A lysine on a beta strand offers its backbone to the binder at this site on a DUF2007 domain-containing protein from Bacteroidales. The binder is a nanobody. All structures here are computed, so every effect on binding is a prediction rather than a measurement.

Target sequence: MAEELKTVAKFDNAMSAHITAGMLNENGIPAAVFGENSSYVSLNYVDPVEVKVNAADYDAAMALINSNDR

Starting nanobody: EVQLVESGGGLVQPGGSLTLSCAASGSVSGINFMAWYRQAPGKKRELVAEIGRKGRAYYMDSVKGRFTISRDNAKNSVYLQMNSLRAEDTAVYYCAALQLTGDVRFKTHWGQGTLVTVSS

Predicted starting complex, target first:
């Protein structure tokens, strides 16, 4: 049974998504990038590139992402 | 709309120093991260340094100890102090601002770039 994935950030480019996923993985939170190949298939509004984590890690991931926040 | 204006690029000898500046204007609320990226000929654009609103900085390994990113939130500006420059630092340097525009959605704003050439 697959564990539920939750989106912790959406970016309009793959580079930013990979940086965020790398930071999460470096801090022990498994994270993956979704949607990075969509930029070559659409001439319309491009879907965001998403960073997802396991639901159990959502709060920890958001805390790390927000540590550089407002 | 956010506009980013870079300045400070130029020609410098190896071992020299430059300071890059970037000012954000327009609808600047919600900018969480500011960053410097660079792109050398024939290479992919890469993150050089990134700084959050609270001043926490991240650096690529090859520039640690040589480059310092800083930010002035009152001026919506980001700076990159580049010391001990090497030929491999030659690139167009781009300012970037990551603005939170929705639940977890960030929009990336890019400057036009400023050329840094490190050559004898």

That lysine is target K10, whose backbone hydrogen-bonds with the backbones of V104 and F106 in the binder's CDR3 loop. Nearby, binder L98 rests on target F11, and binder T108 hydrogen-bonds to target D12 and N13. The framework covers the target's helical M15 and I19, while CDR1 and CDR2 meet the target's end, N68 to R70.

What happens if we make the replacement R105→Y in CDR3?

Prediction: The design ranks about level with the start, which remains the running best. Arginine holds a positive charge near the equally positive target K10, whereas tyrosine lies against target K10 and P48. Removing the apparent repulsion brings no clear benefit.

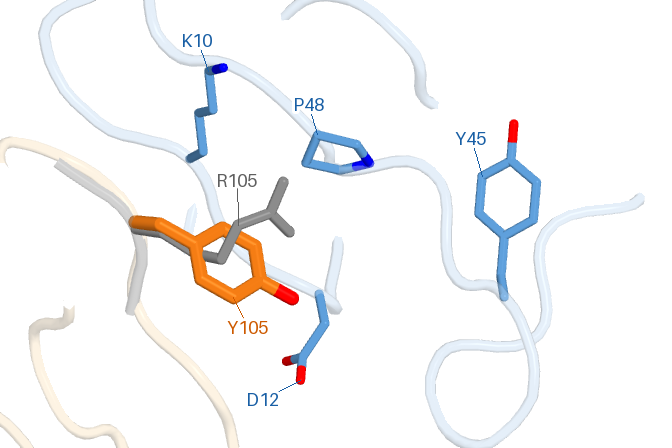
R105→Y near target K10, D12, Y45 and P48, with the old side chain gray, the new one orange and target residues blue. In every panel, a dashed line is a polar contact in that particular model; the description keeps to bonds found in a majority of the models.

What about R105→G at the same position?

Prediction: This is a poorer predicted binder, so arginine stays. The like charge is again gone, but the design has no reliable placement on the target. Glycine may make the loop too flexible between the residues that pair with target K10.

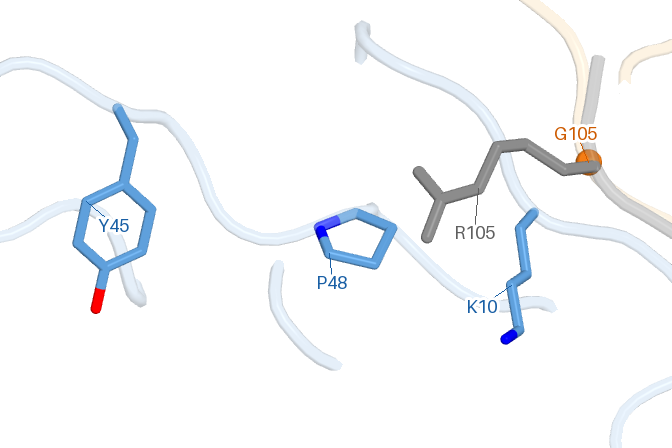
R105→G beside target K10, Y45 and P48.

How does the neighboring replacement F106→Y fare?

Prediction: The modelled interface improves, and this becomes the running best. Tyrosine preserves the backbone bond to target K10 and the contact with F11, though not phenylalanine's contact with A9. Its hydroxyl has no evident partner, so the contacts leave the gain unexplained.

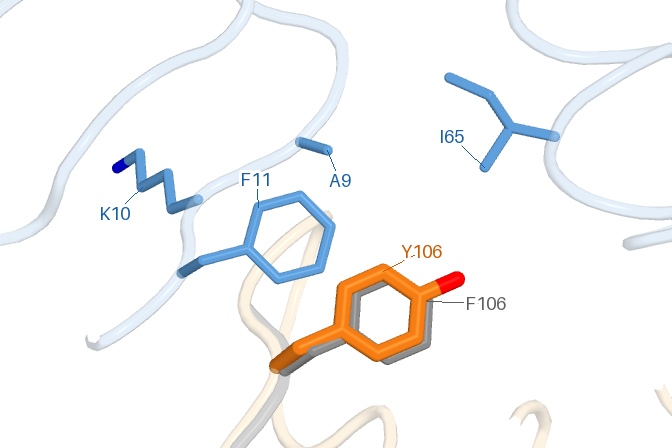
F106→Y with target A9, K10, F11 and I65.

What do you expect from N32→T in CDR1 together with R53→L in CDR2?

Prediction: The ranking hardly moves, and neither is kept. In the running best, binder N32 has no stable partner and R53 only grazes target N68 and D69. Both new residues touch D69, and the leucine's backbone bonds with that of N68, yet these additions bring no advantage.

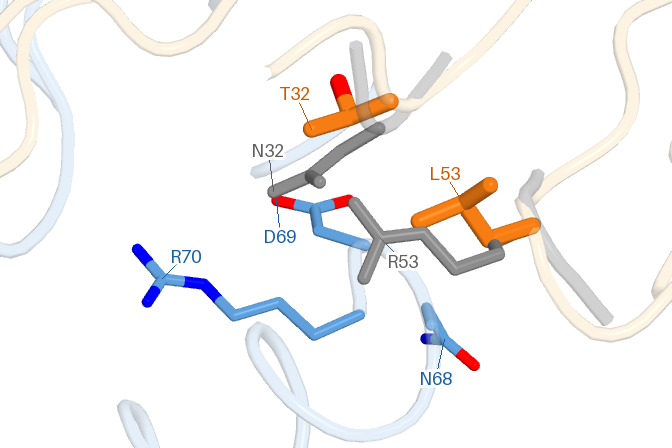
N32→T and R53→L near target N68, D69 and R70.

Suppose we combine F33→E in CDR1 with L98→M in CDR3?

Prediction: The design is predicted to bind worse and is set aside. Methionine meets target F11 as leucine does. Where binder F33 has no lasting contact, glutamate forms a salt bridge with target R70 but also approaches the negative D69. Repulsion may offset attraction, although we cannot separate the two replacements.

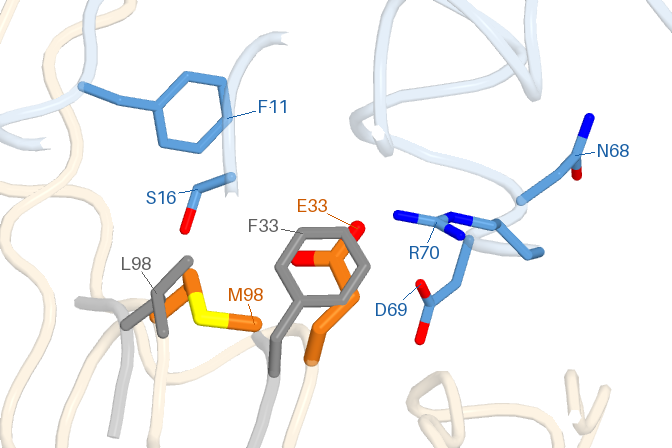
F33→E and L98→M with target F11, S16, D69 and R70.

Where do V104→E and T108→L, both in CDR3, take us?

Prediction: The design ranks far worse, and both are dropped. No dependable pose emerges. In the running best, valine nestles against target V8, A9, K10 and M62, and threonine hydrogen-bonds to target D12 and N13. A charge in the largely nonpolar spot, a hydrocarbon in the polar one, or both could be responsible.

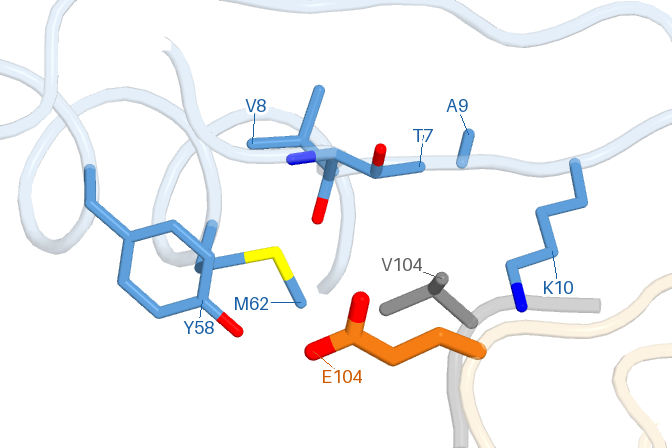
V104→E laid onto the earlier design's pose, near target V8, A9, K10 and M62.

And V104→I by itself?

Prediction: Predicted binding is essentially unchanged, so valine stays. The slightly larger isoleucine retains target V8, K10, M62 and the backbone bond, while exchanging contact with A9 for T7. It looks like an even trade between similar branched side chains.

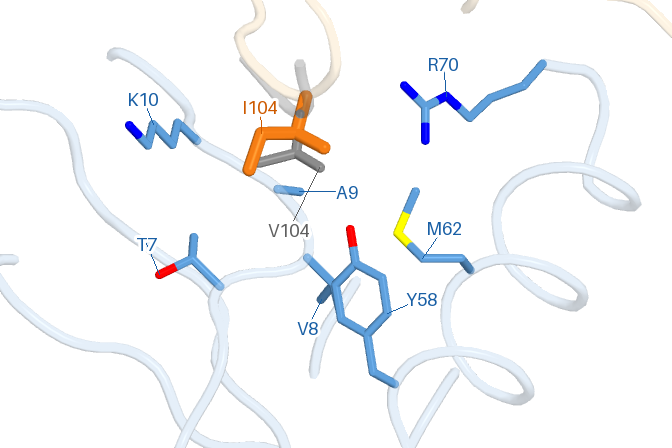
V104→I among target T7, V8, A9, K10 and M62.

What does R53→T do in CDR2?

Prediction: It ranks about the same and is not carried forward. In place of arginine's glancing contact, threonine hydrogen-bonds with the backbone of target N68, D69 and R70, and binder R56 settles against N68. Again, extra bonds at the target's end earn little.

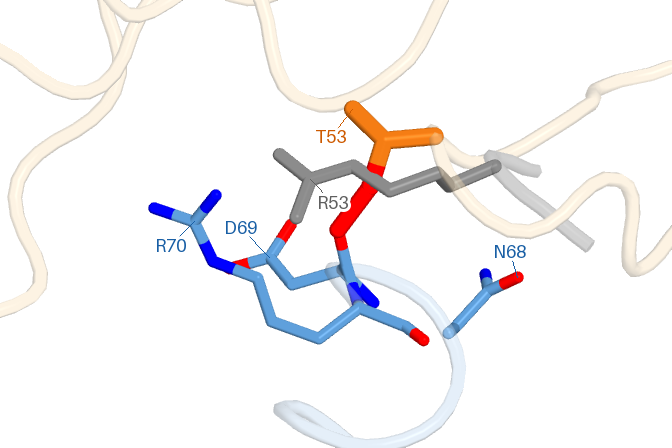
R53→T beside target N68, D69 and R70.

How does CDR3 respond to Y106→R?

Prediction: The modelled interface deteriorates sharply, and tyrosine stays. Tyrosine lies against target F11 and pairs with the K10 backbone, while the arginine design finds no trustworthy pose. A flexible, charged chain is probably a poor substitute for an aromatic ring beside F11.

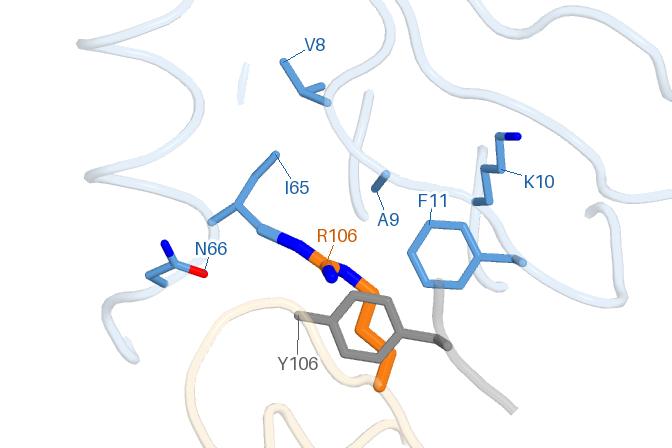
Y106→R with target A9, K10, F11 and I65.

What if G52→Y in CDR2 comes with K107→Y in CDR3?

Prediction: The design ties roughly with the running best, which stands. Binder Y52 reaches target M23 and N68, where glycine only brushes N68, and position 107 skims target D12 either way. Binder E50 gains a hydrogen bond to target S16 as binder T108 loses its bond to target N13, so gains and losses may cancel.

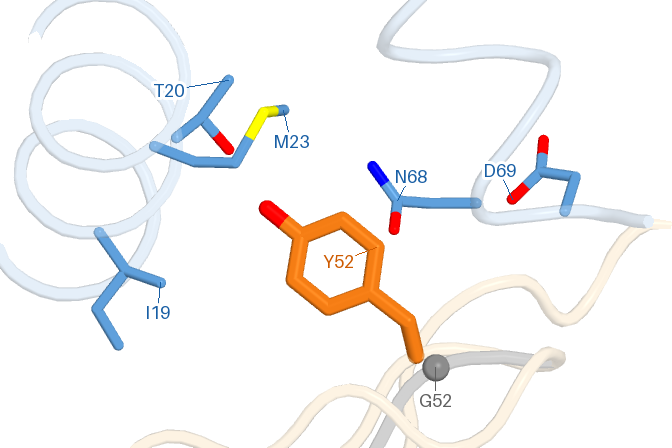
G52→Y near target I19, T20, M23 and N68.

What is your guess for V104→Y?

Prediction: It ranks worse and is discarded. Tyrosine keeps valine's target partners and the K10 backbone bond, and adds target T7. The contacts do not explain the decline, though a bulky ring may fit less comfortably than a compact side chain.

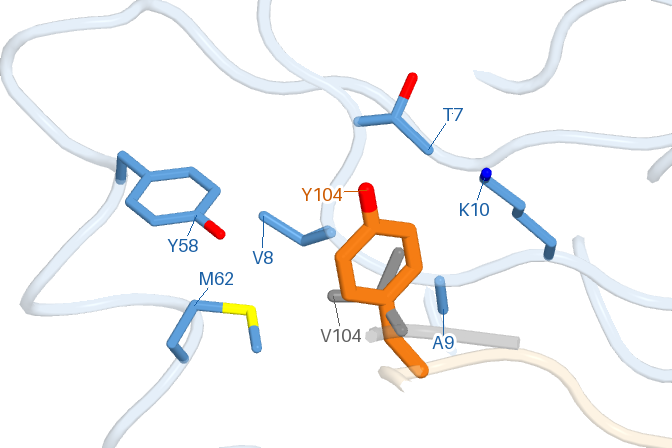
V104→Y among target T7, V8, A9, K10 and M62.

What follows from pairing F33→P with Y106→F?

Prediction: We get a poorer predicted binder and keep neither. Proline gives position 33 a contact with target R70, and phenylalanine adds target A9 and I65 to tyrosine's partners. Binder R53 and K54 also gain backbone bonds to target R70, and binder R56 bonds to target N27. Undoing the earlier gain at 106 plausibly contributes to the decline, but proline may too.

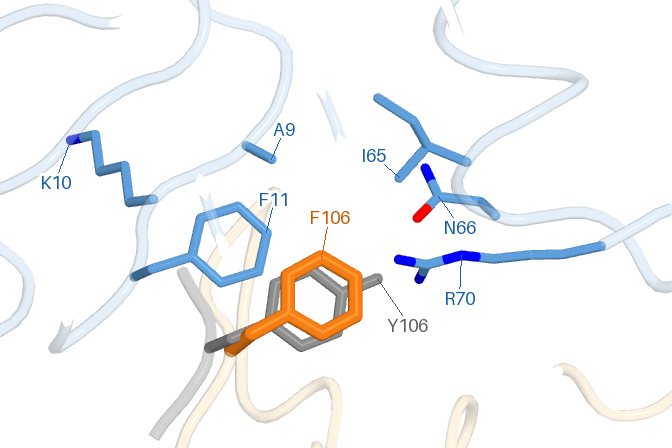
Y106→F with target A9, K10, F11 and I65.

How about L98→E in CDR3?

Prediction: This design is predicted to bind better and becomes the running best. Glutamate exchanges leucine's contact with target F11 for a hydrogen bond to target S16. Binder T108 gains a bond to S16 while losing one to target D12, and binder Y37 gains contact with target I19. A serine hydroxyl suits a carboxylate, which may explain the benefit.

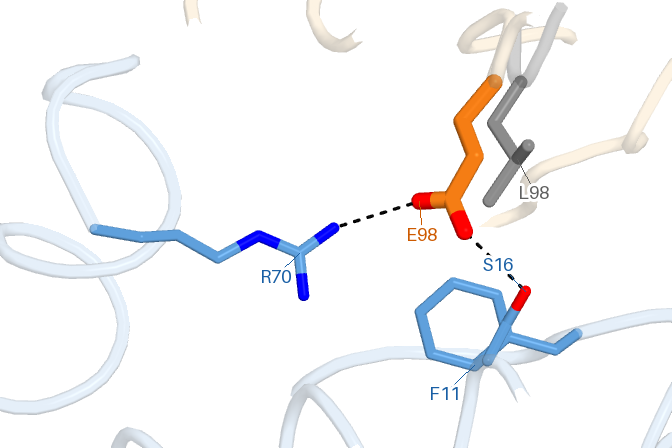
L98→E near target F11, S16 and R70.

From here, what do R56→N in CDR2 and E98→D do together?

Prediction: The pair ranks worse and is left behind. Binder R56 has no consistent partner, and asparagine only just reaches target N68. Aspartate makes faint contact with target F11 and S16, without glutamate's hydrogen bond. That loss is a possible cause, but two things have changed.

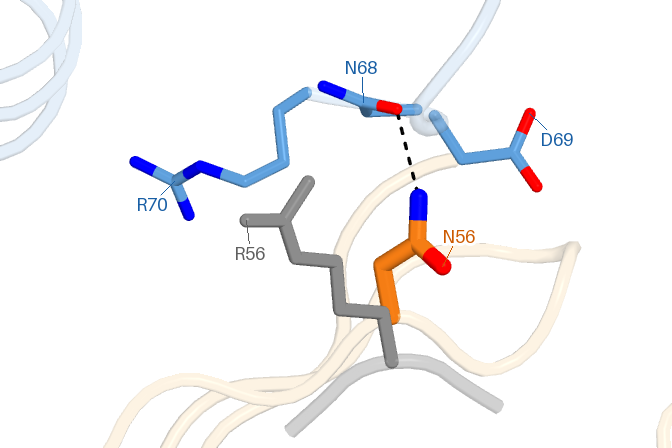
R56→N beside target N68, D69 and R70.

And E98→D alone?

Prediction: The modelled interface deteriorates here too, so glutamate stays. This time aspartate bonds to target S16 and touches F11, so a missing S16 bond cannot be the whole explanation. Binder T108 loses its backbone hydrogen bond to target D12, suggesting that the shorter side chain strains the loop's fit.

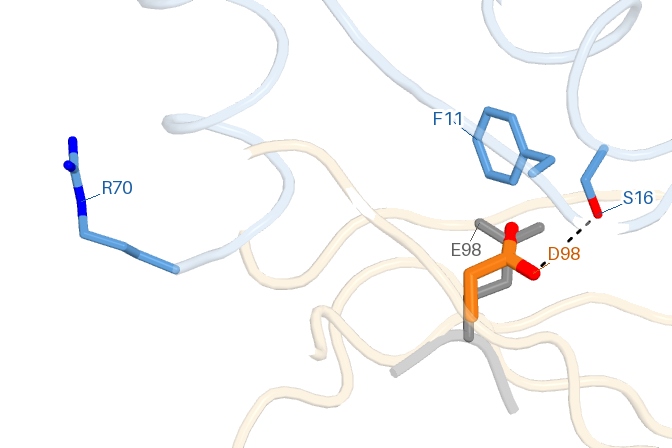
E98→D near target F11, S16 and R70.

What comes of N32→L with V104→G?

Prediction: This is a far poorer predicted binder, and neither replacement survives. The design cannot be placed with any certainty. Binder N32 has no stable contact to lose, whereas glycine removes the side chain lying against the target's strand and M62. Glycine is the likelier cause, though it is not tested alone.

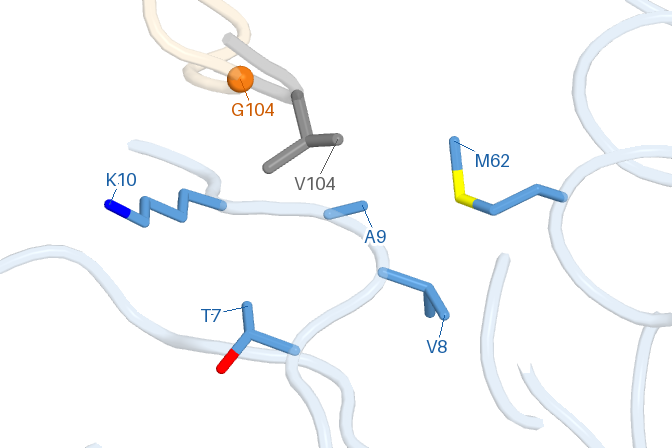
V104→G with target V8, A9, K10 and M62.

How do E98→I and V104→I fare together?

Prediction: The design ranks better, and both enter the running best. Binder I98 gives up the bond to target S16 for nonpolar contact with F11, and I104 adds target T7 to valine's partners. The pose shifts: binder E50 now bonds to S16, binder Y37 bonds to target N13, and binder L47 meets target M15. Binder F33, Y37 and R45 let go of target N68, I19 and M15, respectively. V104→I alone makes little difference in the earlier design, which points to I98 or the combination without settling the matter.

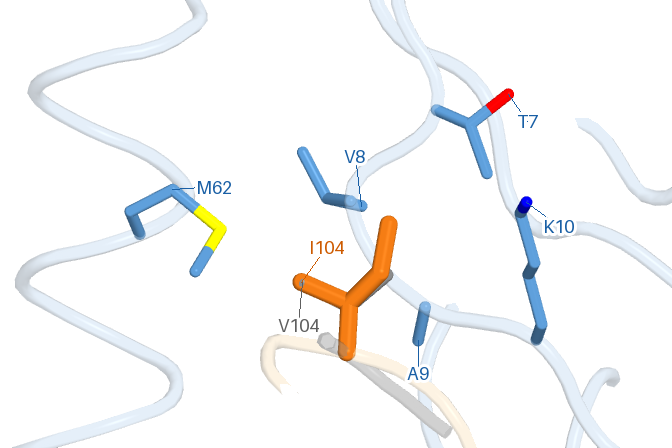
V104→I beside target T7, V8, A9, K10 and M62.

This last design is the best overall, carrying L98→I, V104→I and F106→Y. It ranks far better than the start, and its interface is predicted with moderate confidence.

Final nanobody: EVQLVESGGGLVQPGGSLTLSCAASGSVSGINFMAWYRQAPGKKRELVAEIGRKGRAYYMDSVKGRFTISRDNAKNSVYLQMNSLRAEDTAVYYCAAIQLTGDIRYKTHWGQGTLVTVSS

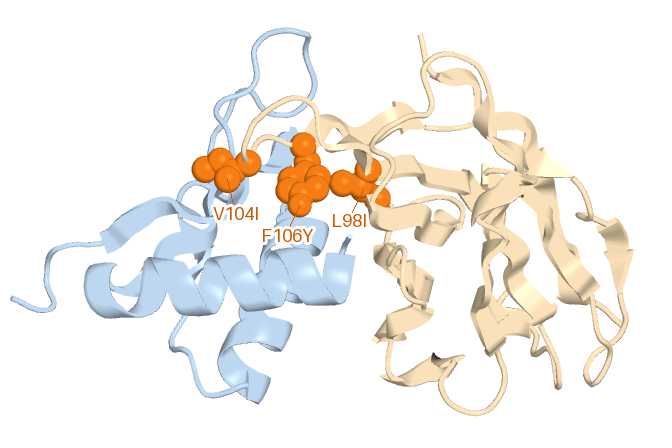
The final complex, with the target pale blue, the binder pale orange and side chains that differ from the start as orange spheres.

So what does this target want? The predictions favor a CDR3 that pairs with the backbone of target K10, with valine or isoleucine at binder position 104 and an aromatic ring, preferably tyrosine, at 106. Binder position 98 can use glutamate toward target S16 or, in the best design, isoleucine against target F11 alongside binder I104. That design also retains binder T108 as a polar partner for target D12, and framework cover over target M15 and I19.

The predictions disfavor aspartate at binder position 98, tyrosine at 104, glycine at 105 and especially arginine at 106. Glycine and glutamate at 104 also look risky, though each appears only in a pair. Adding contacts from CDR1 and CDR2 to the target's end brings no predicted gain in these designs.